Antibody variants against a bacterial DUF4926 domain-containing protein

Target sequence: MNFELYQRVALNRDLNEYQLKKGDVATLIDFVPHPSNGSEGCVLEVFSATGESIAVVIVPMTDIEPLKNNEILSVRSLVEI

Starting antibody Fv, heavy and light chains each numbered sequentially: VH: QVQLQESGPGLVKPSETLSLTCTVSGFSVSRALWHWVRQAPGKGLEWLGVIFGNGRTKYNTPFTSRLTISVDTSKNQFSLKLSSVTAADTAVYYCARQHSLYLDHWGQGTLVTVSS VL: EIVLTQSPDFQSVTPKEKVTITCRASQSELKAIHWYQQKPDQSPKLLIKHTSTLASGIPSRFSGSGSGTDFTLTINSLEAEDAATYYCQQDRAQRFTFGQGTKLEIK

Predicted starting complex, target first:
């Protein structure tokens, strides 16, 4: 699967260490070796619904998927309180 | 609100190491990309490098042999060390936060003079 | 490696005139560039993001446009406080490049 820099992508699994969920949208901003095993990874920037940067994370390329033409974005609140 | 403040010696002798720290408040240093940018007197902005909150770095090519950028998550700081300095390294040094693809918060800058 | 070349390097301008600054990329079409304003003895300040979107608090006399390799910053009615140096920036592959700067002075 080919991804381009600055493409929007979705997480295909929960990333509990970052409080991120499957389906969360992020921007792919770089390609890197994954820090834990050296396989190919990517750098994602996650924004709030209003455009504030809330996290930059590194995940394996296998944790992301492209957005599809038959998908509609929705919102979720960040877990807090 | 996010605030960045540079600190370190304003005078460094030739051949020694320039060392600066950026203290971040209002945002976790582990959750963004952080940059160093410098500006020699009368000159333009020069990008030095970026560090991710996890310690990964990218450096501008001319600096790869002399530059080290590091992060200290326990103090919410990131730092710059530039070895073997010369008068050409005299500049104002800025730290900055990346938001999206641009630098939205900058420190006030600190002048470092390389002189005997 | 992408080099950004601004034009002009320097311009002395009369208040209320329109000013146009260009930024050209040496290769590869860019999706966007960003503009910064730096007043004397101050840190750079984000002026325009993503080619054409004003940063918070920036007056509407500033505008940006362009695509591909050619980008423009426009000040539609220059004011005295706009005397500053302006920089464009690109971000490809997390390797930032700034243009060399354009200095505006008031006549």
């Amino acid at each position: 699967m080919n991804f381009e820099l600055y493409q929007r992508v979705a997480l295909n699994r929960d990333l509990n260490e970052y409080q991120l969920k499957k389906g969360d949208v992020a921007t792919l901003i770089d390609f890197v070796p994954h820090p834990s095993n050296g396989s190919e990874g990517c750098v994602l920037e996650v924004f709030s619904a209003t455009g504030e940067s809330i996290a930059v994370v590194i995940v394996p390329m296998t944790d992301i998927e492209p957005l599809k033409n038959n998908e509609i974005l929705s919102v979720r609140s960040l877990v807090e309180i | 609100q996010v605030q960045l403040q540079e600190s370190g010696p304003g005078l460094v002798k030739p051949s020694e190491t320039l060392s600066l720290t950026c203290t971040v408040s209002g945002f976790s240093v582990s959750r963004a990309l952080w940059h160093w940018v410098r500006q020699a007197p009368g000159k333009g902005l020069e990008w030095l490098g970026v560090i991710f909150g996890n310690g990964r770095t990218k450096y501008n090519t001319p600096f790869t042999s002399r530059l080290t950028i590091s992060v200290d998550t326990s103090k919410n700081q990131f730092s710059l060390k530039l070895s073997s300095v010369t008068a050409a390294d005299t500049a104002v040094y800025y730290c900055a936060r990346q938001h999206s693809l641009y630098l939205d918060h900058w420190g006030q800058g600190t002048l470092v003079t390389v002189s005997s | 490696e992408i080099v950004l070349t601004q034009s002009p390097d320097f311009q002395s301008v009369t208040p209320k005139e329109k000013v146009t600054i260009t930024c050209r990329a040496s290769q590869s079409e860019l999706k966007a560039i960003h503009w910064y304003q730096q007043k004397p003895d101050q840190s750079p300040k984000l002026l325009i993001k993503h080619t054409s979107t004003l940063a918070s608090g920036i007056p509407s006399r500033f505008s940006g446009s362009g695509s591909g390799t050619d980008f423009t910053l426009t000040i539609n009615s220059l004011e005295a406080e706009d005397a500053a140096t302006y920089y464009c920036q690109q971000d490809r592959a997390q390797r930032f490049t700034f243009g060399q700067g354009t200095k505006l002075e008031i006549k």

All structures and binding outcomes here are computer predictions, and none comes from a laboratory measurement.

What happens when heavy F27G removes an aromatic ring from CDR-H1?

Result: The variant is predicted to bind more weakly than the start. Neither can be placed reliably on the target, so contacts offer no explanation. The start remains the template, the best design so far, on which the next step builds.

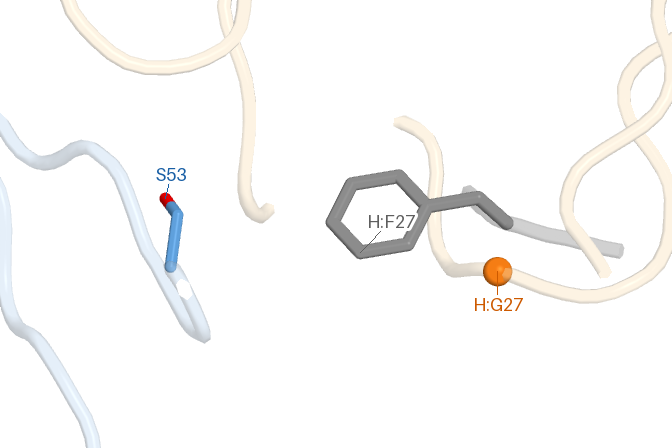
Heavy F27G near target S53, with the old side chain in gray, the new in orange and the target in blue. Dashes in these pictures mark polar contacts in a single prediction; the text counts only contacts that most of the models share.

How does heavy F52W, a larger ring in CDR-H2, fare?

Result: Predicted binding is weaker. The antibody's position is uncertain with either ring, and the template keeps phenylalanine.

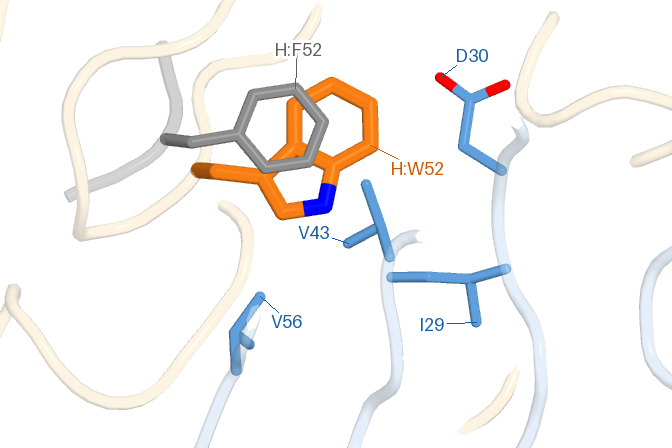
Heavy F52W with target I29, D30, V43 and V56.

What does heavy R31N, a shorter, neutral side chain in CDR-H1, do?

Result: It too is predicted to bind more weakly. There is still no dependable complex to show why, and arginine stays.

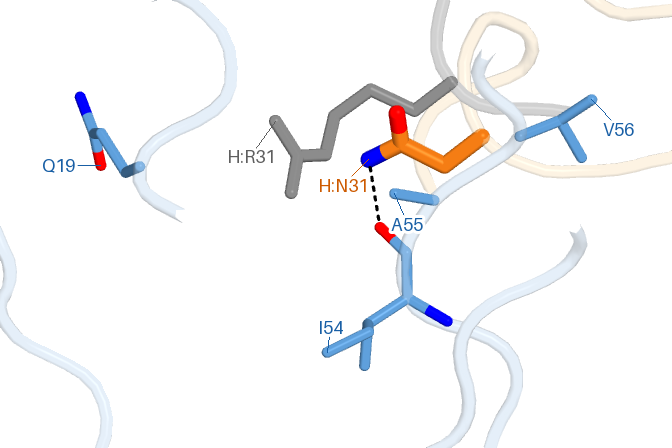
Heavy R31N with target Q19, I54, A55 and V56.

Does trimming a CDR-H3 side chain with heavy L101V matter?

Result: This variant is expected to bind more weakly and is dropped. Its placement is as unsettled as the template's, leaving the cause open.

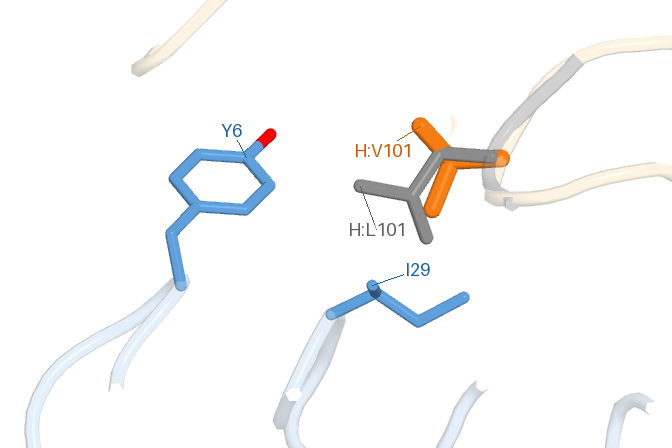
Heavy L101V with target Y6 and I29, the old binder laid onto the new pose.

What if heavy R56Y trades a positive charge for an aromatic ring in CDR-H2?

Result: The antibody is predicted to bind more tightly and becomes the template. It now takes a well-defined position, with heavy Y56 against target V32 and P33. That nonpolar patch plausibly suits a broad ring better than a flexible, charged arginine.

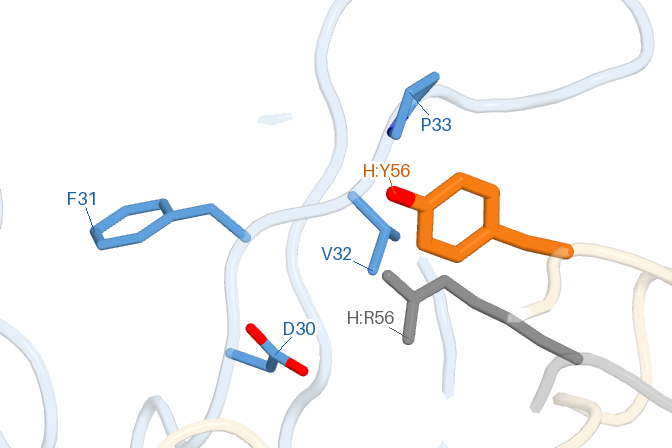
Heavy R56Y with target D30, F31, V32 and P33.

What comes of reversing a charge in CDR-L3 with light D91R?

Result: Binding is predicted to weaken, so aspartate stays. Light D91 only grazes target Y6, yet with arginine the antibody's placement becomes uncertain. Charge or bulk could be responsible, but so faint a contact cannot tell us which.

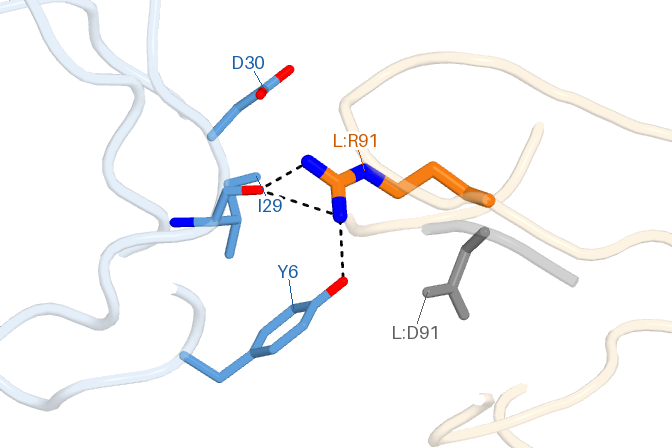
Light D91R with target Y6, I29 and D30.

How does lysine compare with tyrosine in heavy Y56K?

Result: The lysine variant is predicted to bind more weakly. The defined arrangement, with tyrosine on target V32 and P33, is lost. Like arginine, lysine seems a poor match for this nonpolar surface.

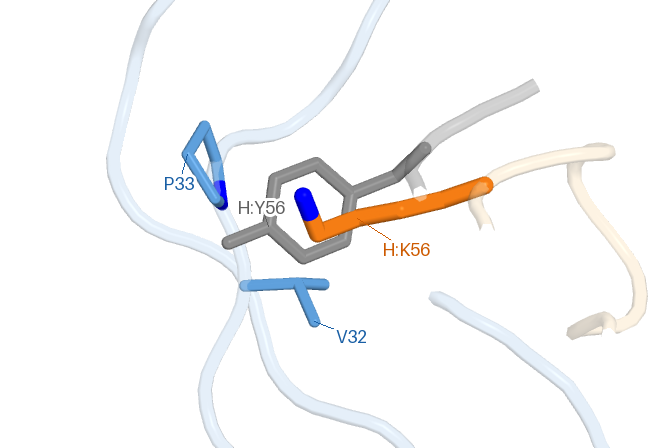
Heavy Y56K with target V32 and P33.

And what about a nonpolar side chain there, with heavy Y56L?

Result: Predicted binding is again weaker, and the template keeps tyrosine. Leucine also leaves the antibody without a reliable position. Hydrophobicity alone appears insufficient beside target V32 and P33, and tyrosine's flat ring, reach or hydroxyl may matter.

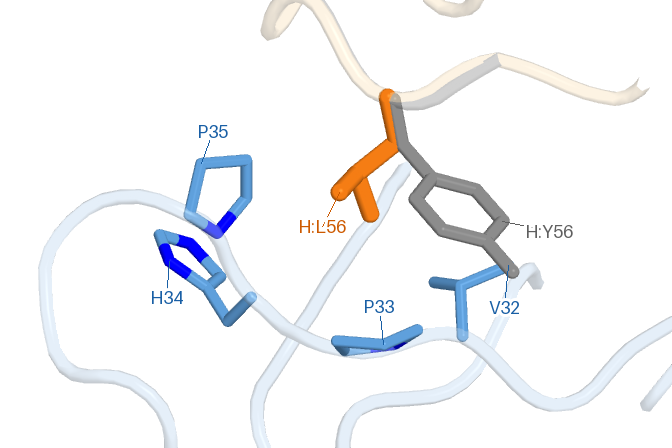
Heavy Y56L with target V32, P33, H34 and P35, the variant laid onto the earlier design's pose.

What does light F96L, replacing a ring in CDR-L3, do?

Result: This design is predicted to bind far more tightly and becomes the template. Neither residue makes lasting contact with the target, but the backbone of light A93 gains a hydrogen bond to target Y6. The effect is probably indirect, perhaps because leucine lets the loop settle differently.

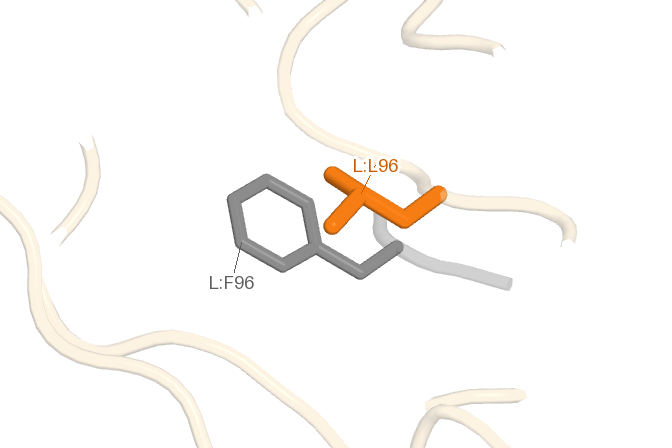
Light F96L, with no target residue close enough to be drawn.

What happens when heavy R31K exchanges one positive side chain for another?

Result: The variant is predicted to bind far more weakly. Heavy R31 rests on target A55, and its backbone hydrogen-bonds to that of target V56. Lysine gives this up and lies against target Y18. Heavy F52 gains contact with target I58, but light A93 loses its bond to target Y6. Positive charge alone is apparently not what this position needs, and arginine stays.

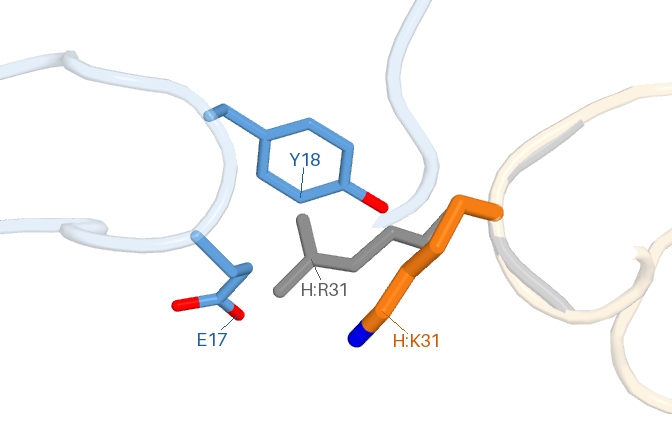
Heavy R31K with target E17 and Y18, the old binder laid onto the new pose.

How does an acidic residue in CDR-H3, heavy H99D, fare?

Result: Computed binding is much weaker, and histidine is retained. Heavy H99 nestles against target F47, E52 and S53 and hydrogen-bonds to the backbone of target G51. Aspartate keeps no stable contact, perhaps because it lacks the ring and is repelled by target E52. The antibody shifts, separating heavy R31 from target A55 and V56 and breaking the backbone bond from heavy S100 to target E45. New contacts elsewhere, with target E17, S53 and I58, do not compensate.

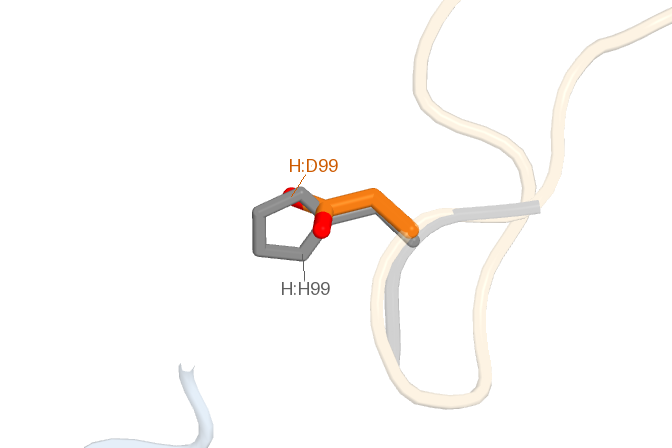
Heavy H99D, the old binder laid onto the new pose, with no target residue close enough to be drawn.

What if heavy F52L puts a smaller nonpolar side chain in CDR-H2?

Result: It is predicted to bind more tightly, and the mutation joins the template. Phenylalanine touches target V32 and V43, whereas leucine sits on target V56 and I58. Heavy Y56 leaves target P33, reaches target V43 and I58, and hydrogen-bonds to target D30, although light Q94 loses a bond to the backbone of target I29. Leucine may make room for the tyrosine, which would also fit the earlier result with bulky tryptophan.

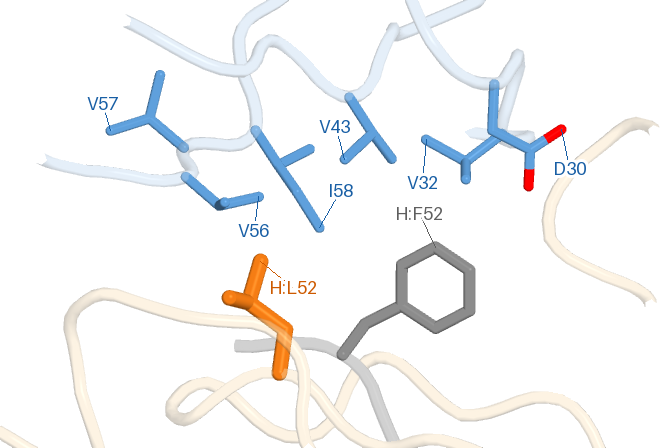
Heavy F52L with target D30, V32, V43, V56 and I58.

What follows from removing a CDR-H3 side chain with heavy L101G?

Result: Predicted binding is about the same, so the template is unchanged. Leucine's contact with target Y6 disappears, while light R92 meets target L5 and light Q94 moves from target D30 to I29. These changes may offset each other. They do not explain why valine fared worse in the starting design.

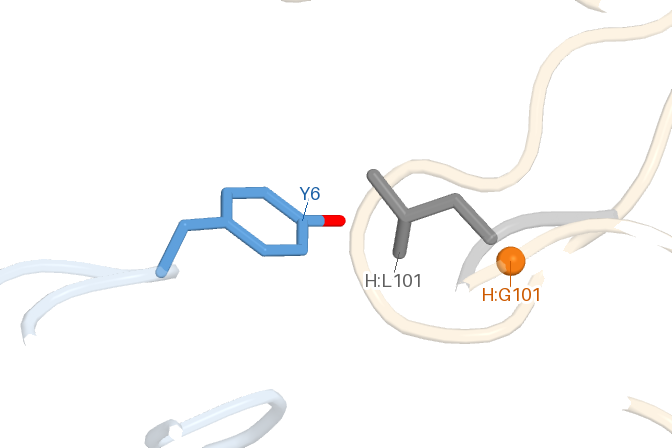
Heavy L101G with target Y6.

And what does glycine do in CDR-H1, with heavy R31G?

Result: This step is predicted to weaken binding greatly and is not kept. The backbone bond to target V56 survives, but arginine's hydrogen bonds to target Q19 and the backbone of target I54 vanish. Added packing elsewhere, on target I29 and D30, does not make up the loss. Glycine may also loosen the loop.

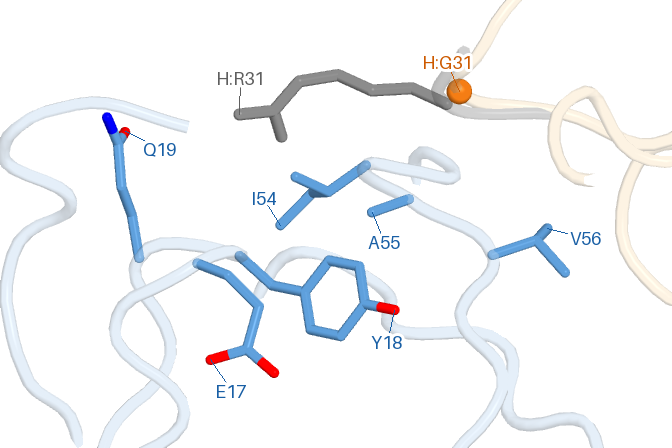
Heavy R31G with target Y18, Q19, I54, A55 and V56.

How does a large ring in CDR-L3, light D91W, compare?

Result: The antibody is expected to bind more weakly, and aspartate stays. Tryptophan brushes target Y6, as aspartate does, and only skims target I29 and D30. Light Q94 gains hydrogen bonds to target D30 and F31, but heavy Y56 loses its hold on target D30 and V43, and heavy K58 loses its salt bridge to target D30. The exchange suggests that this acid is better served by its heavy-chain partners.

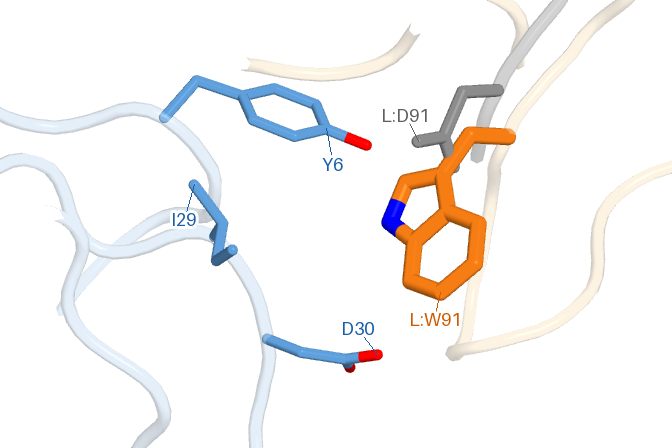
Light D91W with target Y6, I29 and D30.

What if heavy R31L makes that CDR-H1 side chain nonpolar?

Result: Predicted binding hardly changes, and the template keeps arginine. Leucine cannot form the hydrogen bonds to target Q19 and I54, but it lies against target Y18 and A55 and preserves the backbone bond to target V56. Nonpolar packing seems able to stand in for the polar contacts.

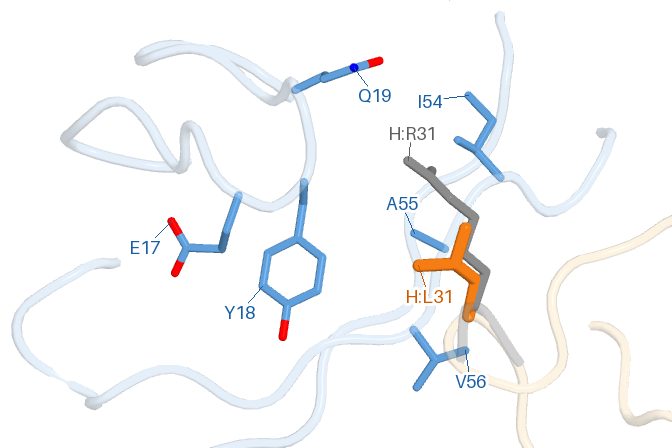
Heavy R31L with target Y18, Q19, I54, A55 and V56.

Does swapping an amide for a thioether in CDR-L3, light Q94M, matter?

Result: The variant is predicted to bind about as tightly as the template, which stays as it is. Both side chains rest on target D30, and methionine's additional contact with target V43 brings no clear benefit.

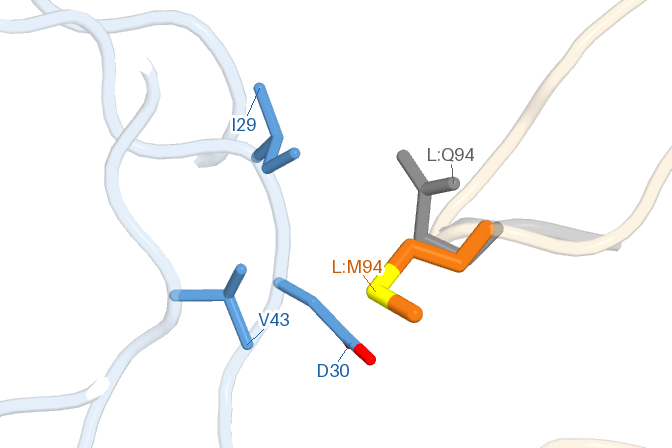
Light Q94M with target I29, D30 and V43.

What does heavy L52Y, adding a ring and a hydroxyl to CDR-H2, do?

Result: It is predicted to bind more weakly, so leucine stays. In place of leucine's contacts with target V56 and I58, the new tyrosine hydrogen-bonds to target D30 and touches target V32, V43 and I58. Heavy Y56 loses target D30, V43 and I58 and returns to target P33. The two rings appear to compete for the same surface.

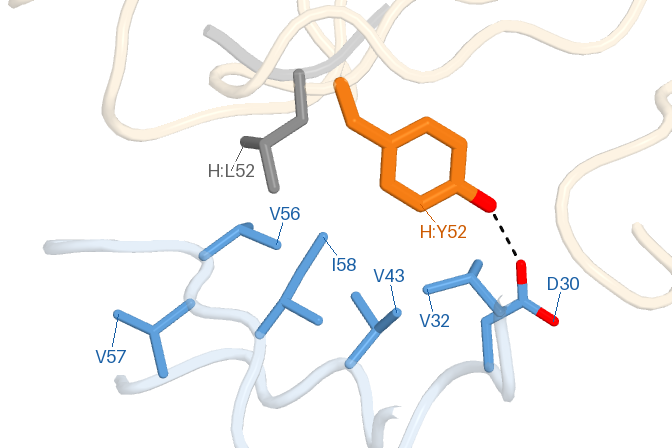
Heavy L52Y with target D30, V32, V43, V56 and I58.

Which design ranks best overall?

The one carrying heavy F52L, heavy R56Y and light F96L is predicted to bind far more tightly than the start, with a confidently modelled interface.

Its sequence: VH: QVQLQESGPGLVKPSETLSLTCTVSGFSVSRALWHWVRQAPGKGLEWLGVILGNGYTKYNTPFTSRLTISVDTSKNQFSLKLSSVTAADTAVYYCARQHSLYLDHWGQGTLVTVSS VL: EIVLTQSPDFQSVTPKEKVTITCRASQSELKAIHWYQQKPDQSPKLLIKHTSTLASGIPSRFSGSGSGTDFTLTINSLEAEDAATYYCQQDRAQRLTFGQGTKLEIK

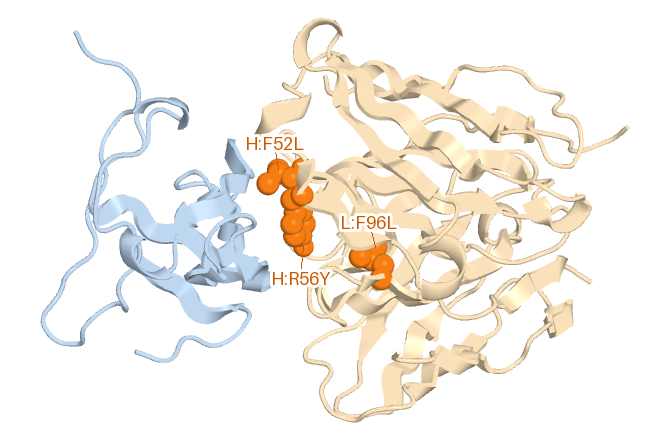
The whole final complex, with the target pale blue, the binder pale orange and the side chains that differ from the start as orange spheres.

What does this target want from a binder?

The predictions favor covering the nonpolar strand surface of target V32, V43, V56 and I58 with tyrosine at heavy 56 and a smaller, aliphatic leucine at heavy 52, joined by heavy L33 on target V56. Nearby, target D30 takes a hydrogen bond from heavy Y56 and a salt bridge from heavy K58.

They also favor histidine at heavy 99, against target F47, E52 and S53, with the heavy S100 backbone bonded to target E45. Heavy 31 does best when it pairs with the backbone of target V56 and adds side-chain contacts, polar from arginine or nonpolar from leucine. Leucine is preferred at light 96, apparently helping the light A93 backbone reach target Y6. Glycine at heavy 101 and methionine at light 94 are each tolerated.

The predictions disfavor aromatic rings at heavy 52, positive residues or leucine at heavy 56, aspartate at heavy 99, lysine or glycine at heavy 31, and arginine or tryptophan at light 91. Glycine at heavy 27, asparagine at heavy 31 and valine at heavy 101 also rank lower, though only tested in a design whose placement is uncertain.